Designing a nanobody against a bacterial stress-response A/B barrel domain-containing protein

Target sequence: MLHHIVLFTWNDKVPAGHPAIAANELRQYAATLDGLVSYHCGPNAGHTPTAADFAVSAVFEDVAAWHAYDTADEHNRIRAEIFGPYVATRSVIQFDS

Starting nanobody, numbered sequentially along the chain: EVQLVESGGGLVKPGGSLRLSCAASGFTVSDVDMAWFRQAPGKEREFVSAINAGGRTEYADSVKGRFTISRDNAKNSLYLQMNSLRAEDTAVYYCAAKVPVSPHYPLWYWGQGTLVTVSS

The two are predicted to dock like this:
Amino acid sequence: MLHHIVLFTWNDKVPAGHPAIAANELRQYAATLDGLVSYHCGPNAGHTPTAADFAVSAVFEDVAAWHAYDTADEHNRIRAEIFGPYVATRSVIQFDS
Amino acid sequence: EVQLVESGGGLVKPGGSLRLSCAASGFTVSDVDMAWFRQAPGKEREFVSAINAGGRTEYADSVKGRFTISRDNAKNSLYLQMNSLRAEDTAVYYCAAKVPVSPHYPLWYWGQGTLVTVSS
Repeated sequence: MLHHIVLFTWNDKVPAGHPAIAANELRQYAATLDGLVSYHCGPNAGHTPTAADFAVSAVFEDVAAWHAYDTADEHNRIRAEIFGPYVATRSVIQFDS
Repeated sequence: EVQLVESGGGLVKPGGSLRLSCAASGFTVSDVDMAWFRQAPGKEREFVSAINAGGRTEYADSVKGRFTISRDNAKNSLYLQMNSLRAEDTAVYYCAAKVPVSPHYPLWYWGQGTLVTVSS
């Protein structure tokens, strides 16, 4: 299984309430996919100080399922409209289990 | 302006070979992740092969050992060498590239596709 984790920070243009909108967009997109073992995303819960504002934690059956997720037109739309204007930093890690 | 133009598709007999080309402009092929996808009639687009910016390659199980992805930095082009072709490889083949539109956020761009038909 392939684990895919992304951490974001927002820039100063991010509207109030935007992290909840972004999470909903990603969850709706993830619900349409095959080969997705689990998908969780959302804003920093705030229980401890961290540098990150929003995270995605996904598990794919294999790398081909991740390529299909990553390249899809709806994912491109979410990147361009929902994340791109408001993301200051983005970090990605992938590991096998 | 990002552009990707595929060529090299055609009709080939089972067991034959083809080399697909993808001419890129608006970015440097060695700087980004690139991939080949294919779509057969009535099917969803499926992953074929990828090469990341660092040169690491990946292949779908159905093409491993038969297909080879490569790039030529001097020609700014991506290639797919397809050997031992089967009827199941019949599809439109698409070149794709993950190009930064900002320092921290890339988008996928697609070519128009080139048709490969494997038939007796």

All structures and all effects on binding described here are computed, not measured.

1. What happens with tyrosine in place of the binder's His104 and glycine in place of Tyr105? In CDR3, the histidine hydrogen-bonds to target Ala88's backbone, while Tyr105 covers a patch including target Arg79, Phe83 and Arg90. Prediction: The design ranks lower. The new tyrosine meets only target Pro85, and glycine makes no lasting contact, so either loss could matter.

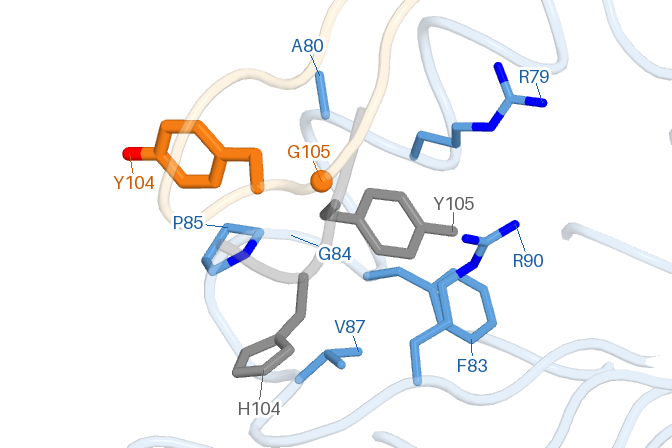
Tyr104 and Gly105 near target Arg79 and Pro85, with old side chains gray, new ones orange and target residues blue. Only one of the repeated predictions is pictured each time, with dashes for its possible hydrogen bonds; the text follows the consensus of the predictions, so the two can differ.

2. How does tyrosine fare in place of Glu58? This CDR2 glutamate rests on target Val63 and hydrogen-bonds to His67. Prediction: It ranks lower. Tyrosine keeps the Val63 contact but loses the hydrogen bond, the likely cost.

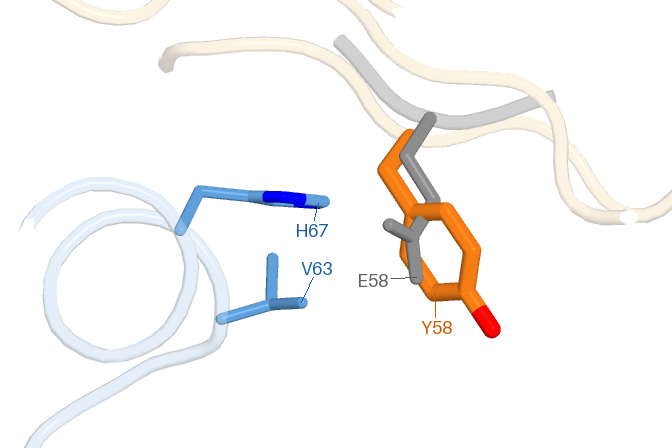
Tyr58 with target Val63 and His67.

3. What about isoleucine in place of Thr57, tyrosine in place of Glu58 and glycine in place of His104? The threonine has no stable contact; the others bond to target His67 and Ala88, respectively. Prediction: This ranks far lower. Neither Ile57 nor Tyr58 engages, glycine only grazes target Arg90, and binder Phe47 leaves target Ala64. Losing both hydrogen bonds may loosen the interface.

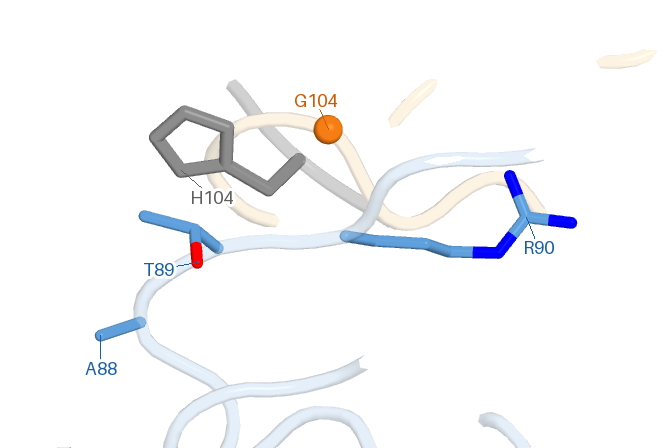
Gly104 with target Ala88, Thr89 and Arg90.

4. What does aspartate do in place of Glu58, against target Val63 and His67? Prediction: The design ranks higher and becomes the running best. Aspartate keeps both interactions and also packs against His67, although binder Tyr105 loses target Phe8. The shorter acid probably fits the histidine more snugly.

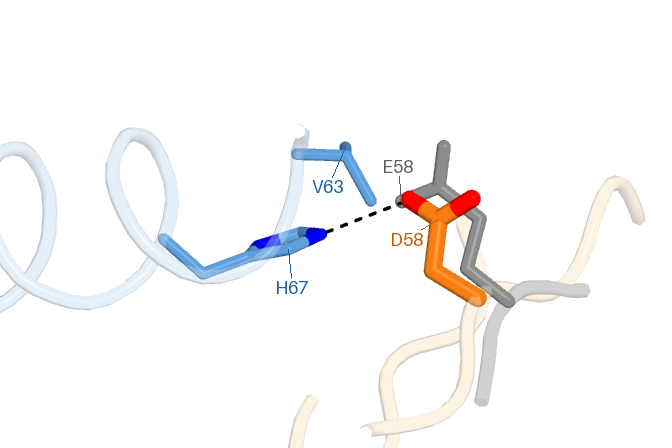
Asp58 with target Val63 and His67.

5. How does arginine fare in place of Tyr105, which lies against target Arg79, Phe83, Gly84 and Arg90? Prediction: It ranks far lower. No reliable binding arrangement emerges, perhaps because the two target arginines repel the added positive charge.

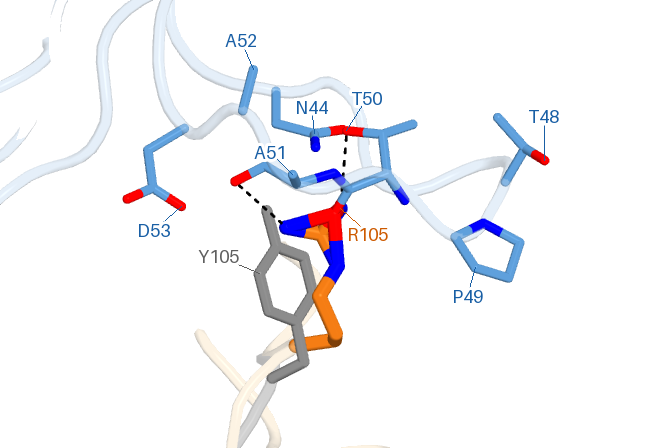
The Arg105 design with the earlier binder overlaid, showing target Asn44 and Thr48 through Asp53.

6. What follows from leucine in place of Lys98, asparagine in place of Tyr105 and aspartate in place of Pro106? The lysine forms a salt bridge with target Asp70 near Arg79 and Arg90, arginines that the tyrosine contacts and the proline brushes. Prediction: The combination ranks higher, and all three swaps carry forward. Asn105 touches target Gly84, while Leu98 and Asp106 skim Arg79. Less positive charge beside the arginines may help, but no swap can be credited alone.

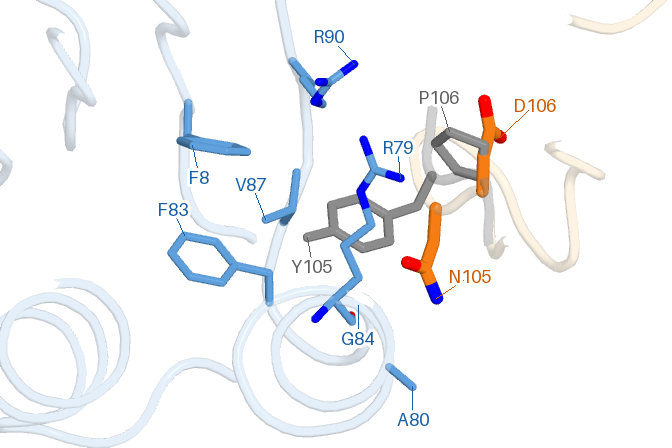
Asn105 and Asp106 near target Arg79, Gly84 and Arg90.

7. What about glycine in place of Ala50, phenylalanine in place of Asp106 and asparagine in place of Leu107? On the target, the alanine meets His67, the aspartate grazes Arg79, and the leucine lies on Asn76, Arg79 and Ala80. Prediction: This design ranks far lower. Its placement is uncertain, so contacts cannot explain the drop.

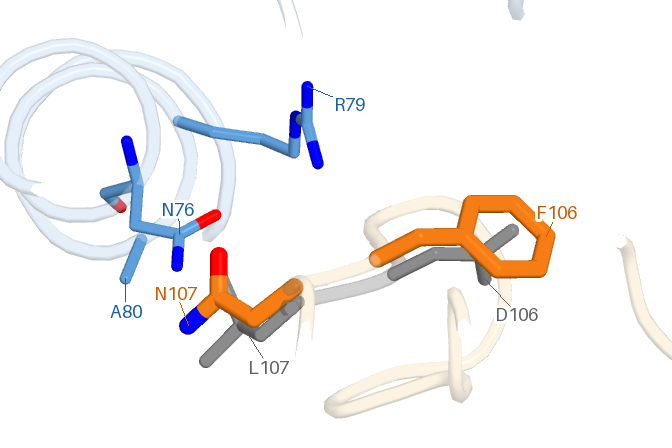
Phe106 and Asn107 with target Asn76, Arg79 and Ala80.

8. What comes of lysine in place of Ala50, beside target His67, and isoleucine in place of Leu107, on target Asn76, Arg79 and Ala80? Prediction: The pair ranks far lower. Isoleucine scarcely reaches those partners. Lysine still meets His67, but neighboring contacts with target Val63, Ala64 and Ala68 disappear, suggesting crowding.

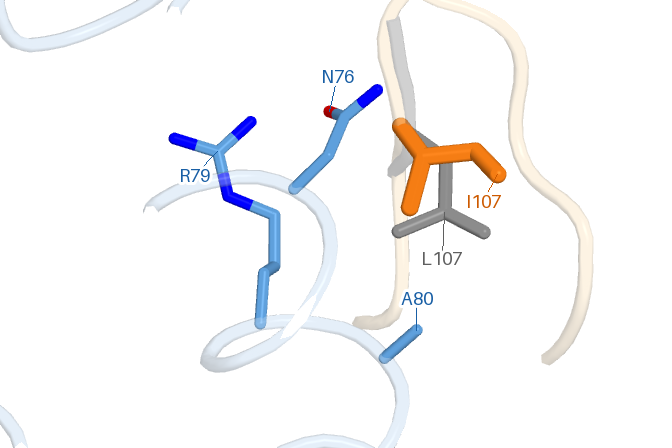
Ile107 with target Asn76, Arg79 and Ala80.

9. How does CDR3 respond to tryptophan in place of His104, asparagine in place of Asp106 and aspartate in place of Leu107? The histidine holds target Ala88 and Thr89; the others face the helix around Arg79. Prediction: The design ranks far lower. It finds no dependable position, possibly because strand and helix contacts are disturbed together.

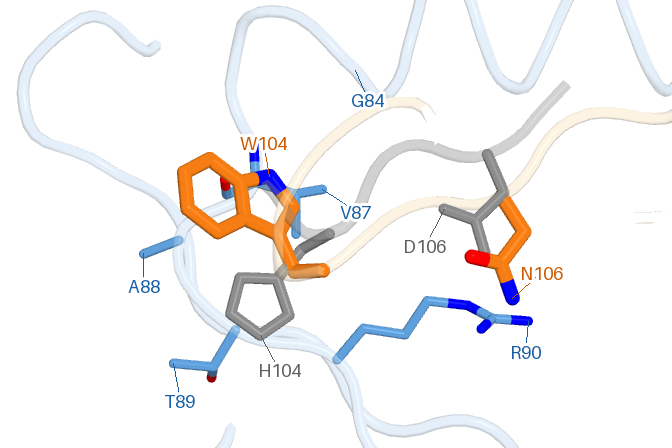
Trp104 and Asn106 with target Ala88, Thr89 and Arg90.

10. What happens with glutamate in place of Asp58, aspartate in place of Asn105 and asparagine in place of Leu107? Their target partners include His67, Gly84 and Asn76, respectively. Prediction: This ranks far lower. The binder cannot be placed with confidence. Glutamate undoes an earlier gain, and losing the nonpolar leucine may add to the cost.

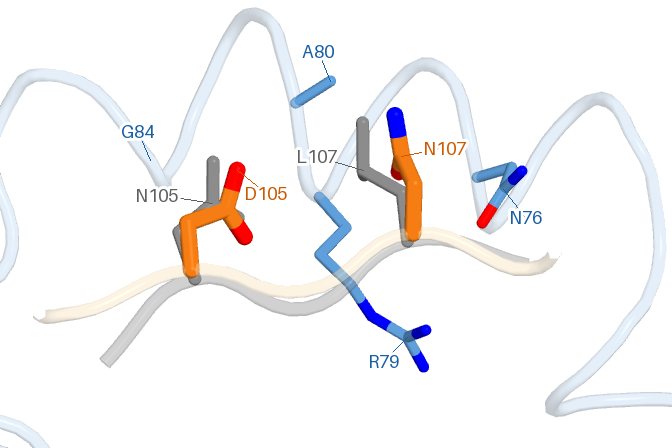
Asp105 and Asn107 with target Asn76, Arg79 and Gly84.

11. Does tyrosine in place of Asn105, which touches target Gly84, make a difference? Prediction: It ranks about level, and asparagine stays. The ring meets target Ala80 as well as Gly84, but that extra packing apparently adds little.

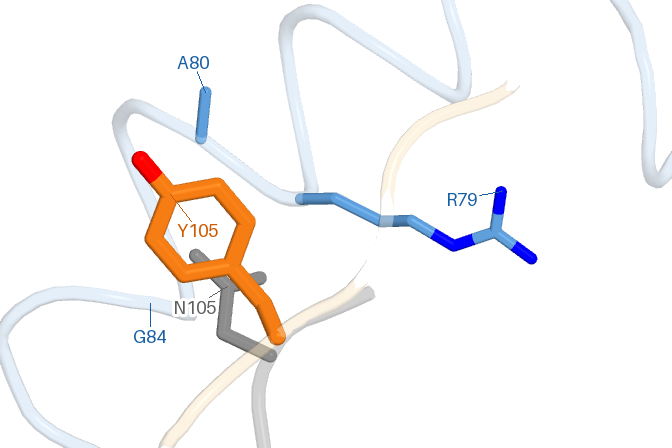
Tyr105 with target Arg79, Ala80 and Gly84.

12. How does arginine do in place of Leu107, on target Asn76, Arg79 and Ala80? Prediction: The swap ranks lower. Only the Ala80 contact remains. A long, positive side chain probably suits this arginine-bearing helix less well than leucine does.

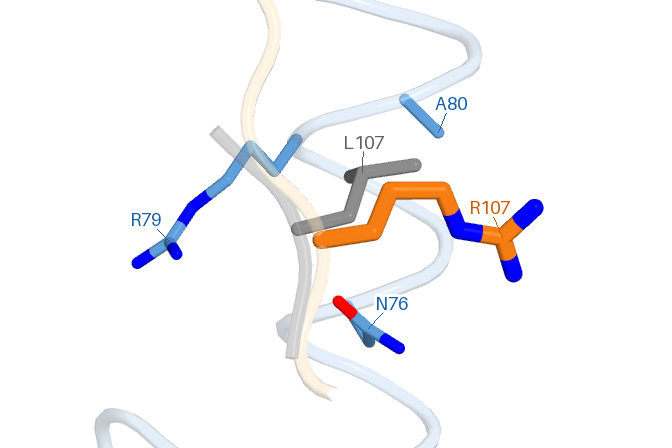
Arg107 with target Asn76, Arg79 and Ala80.

13. What about lysine in place of Leu98 and tyrosine in place of Asp106, where both old residues only brush target Arg79? Prediction: Ranking higher, this becomes the running best. Tyr106 packs against and hydrogen-bonds to target Asp70 and Arg79. Binder Asn105 gains packing and a bond to Arg79's backbone, while binder Leu107 loses that arginine. Lys98 makes no persistent contact, so tyrosine's ring and hydroxyl plausibly explain the gain, though neither swap is tested alone.

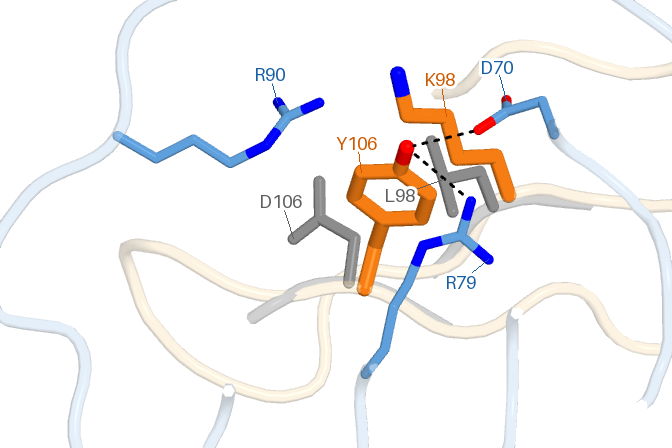
Lys98 and Tyr106 with target Asp70, Arg79 and Arg90.

14. What follows from histidine in place of Asp58 and valine in place of Asn105? The old residues hydrogen-bond to target His67 and Arg79, respectively. Prediction: The result ranks far lower. Valine touches target Arg79, Gly84 and Val87 without the bond. His58 disengages, and binder Phe37, Phe47 and Ala50 lose contacts too, suggesting that this face lifts away.

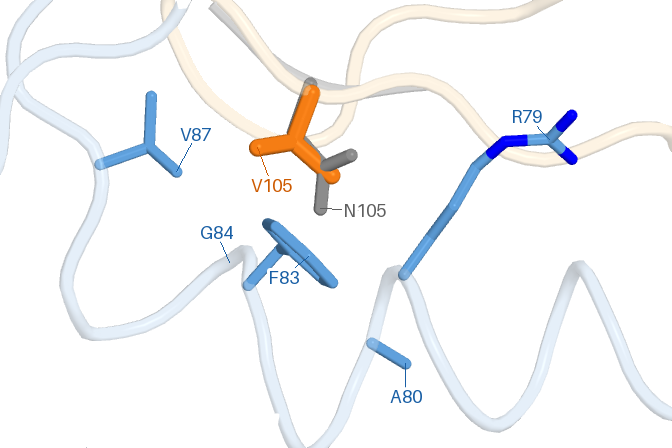
Val105 with target Arg79, Gly84 and Val87.

15. What does lysine alone do in place of Ala50, against target His67? Prediction: It ranks far lower. Lysine reaches His67, but binder Phe37, Phe47 and Asp58 again lose target Ala68, Ala64 and Val63, respectively. The longer, charged side chain seems sufficient to wedge the surfaces apart.

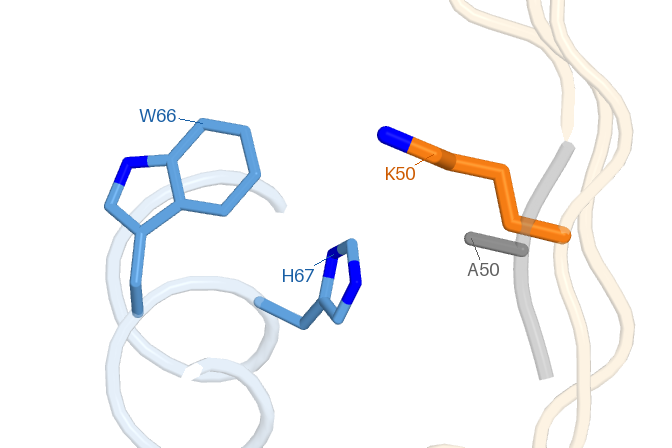
Lys50 with target Trp66 and His67.

16. What comes of isoleucine in place of Val29, glycine in place of His104 and histidine in place of Asn105? The CDR1 valine has no regular partner; the others bond to the target backbone at Ala88 and Arg79. Prediction: This design ranks lower. Ile29 stays uninvolved and His105 keeps the Arg79 bond, but glycine merely skims target Val87 through Arg90. That loss may outweigh new bonds from binder Tyr106 to target Arg79 and Arg90.

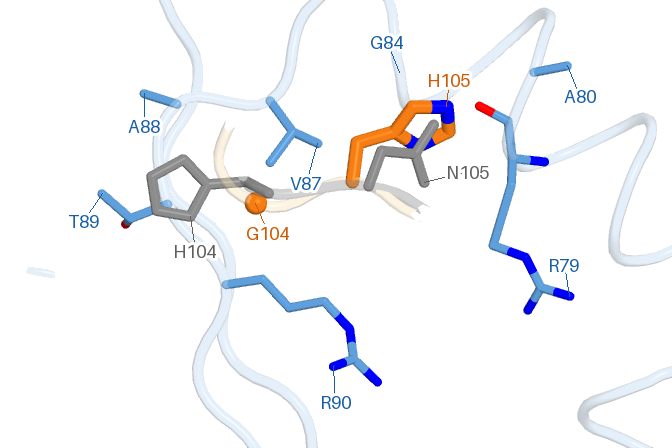
Gly104 and His105 with target Arg79, Ala88 and Thr89.

17. How do leucine in place of Tyr106 and histidine in place of Leu107 fare? The tyrosine bridges target Asp70 and Arg79; the old leucine touches Asn76. Prediction: Together they rank far lower. His107 retains Asn76, but Leu106 offers only a backbone bond to Arg79, which binder Asn105 releases. Binder Lys98 regains its salt bridge to target Asp70, apparently too little compensation when it also nears the target's arginines.

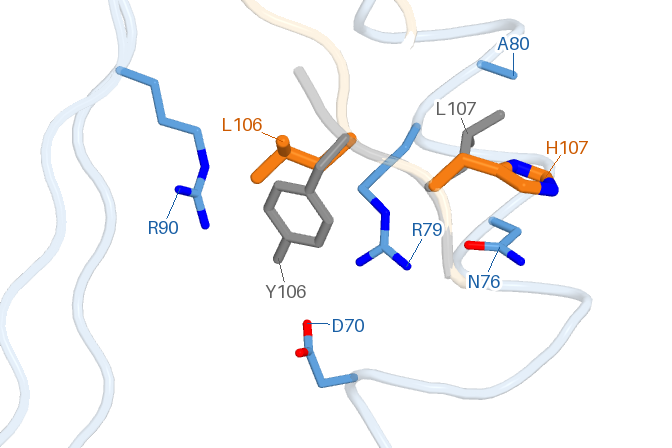
Leu106 and His107 with target Asp70, Asn76 and Arg79.

18. What about methionine in place of Asp58, which contacts target Val63 and hydrogen-bonds to His67? Prediction: It ranks lower. Methionine touches both residues without the bond, suggesting that packing alone cannot replace the acid.

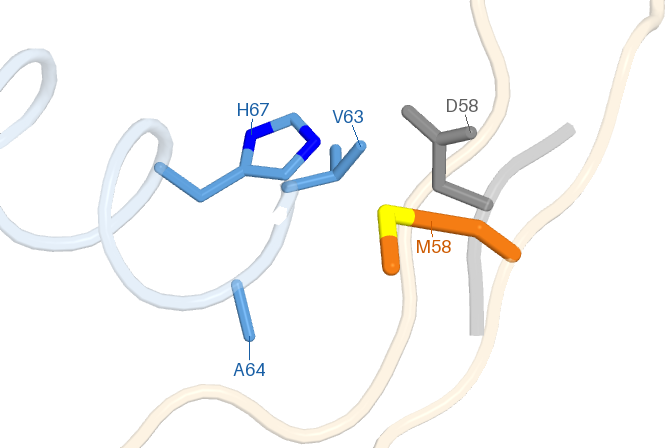
Met58 with target Val63, Ala64 and His67.

Design 13 is the overall best, ranking far higher than the start with a confidently predicted interface. Its net changes are Asp58, Asn105 and Tyr106.

Final sequence: EVQLVESGGGLVKPGGSLRLSCAASGFTVSDVDMAWFRQAPGKEREFVSAINAGGRTDYADSVKGRFTISRDNAKNSLYLQMNSLRAEDTAVYYCAAKVPVSPHNYLWYWGQGTLVTVSS

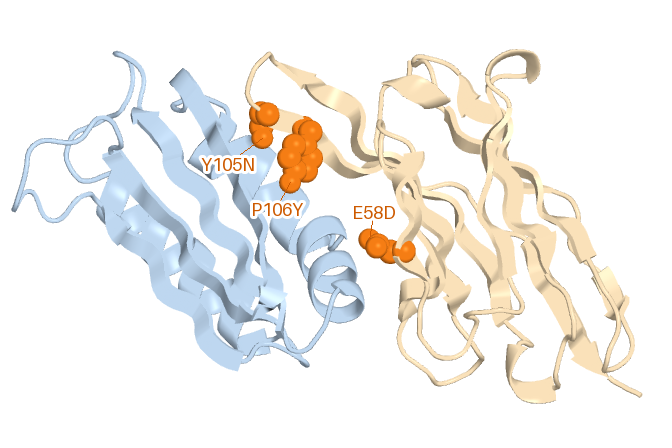
The final complex, with the target pale blue, the binder pale orange and side chains changed from the start as orange spheres.

Around target His67, the predictions favor a short, hydrogen-bonding acid at binder position 58 and a small alanine at 50. In CDR3 they favor histidine at 104 for the target's Ala88 backbone, tyrosine at 106 for Asp70 and Arg79, and leucine at 107 against Asn76. Position 105 accepts asparagine or tyrosine, at least before Tyr106 is added. The binder's aromatic Phe37, Phe47, Trp108 and Trp110, never varied, cover the target helix from Ala64 to Thr71. The predictions disfavor lysine at 50, arginine at 105 or 107, and swaps that give up the hydrogen bonds to target His67 or Ala88.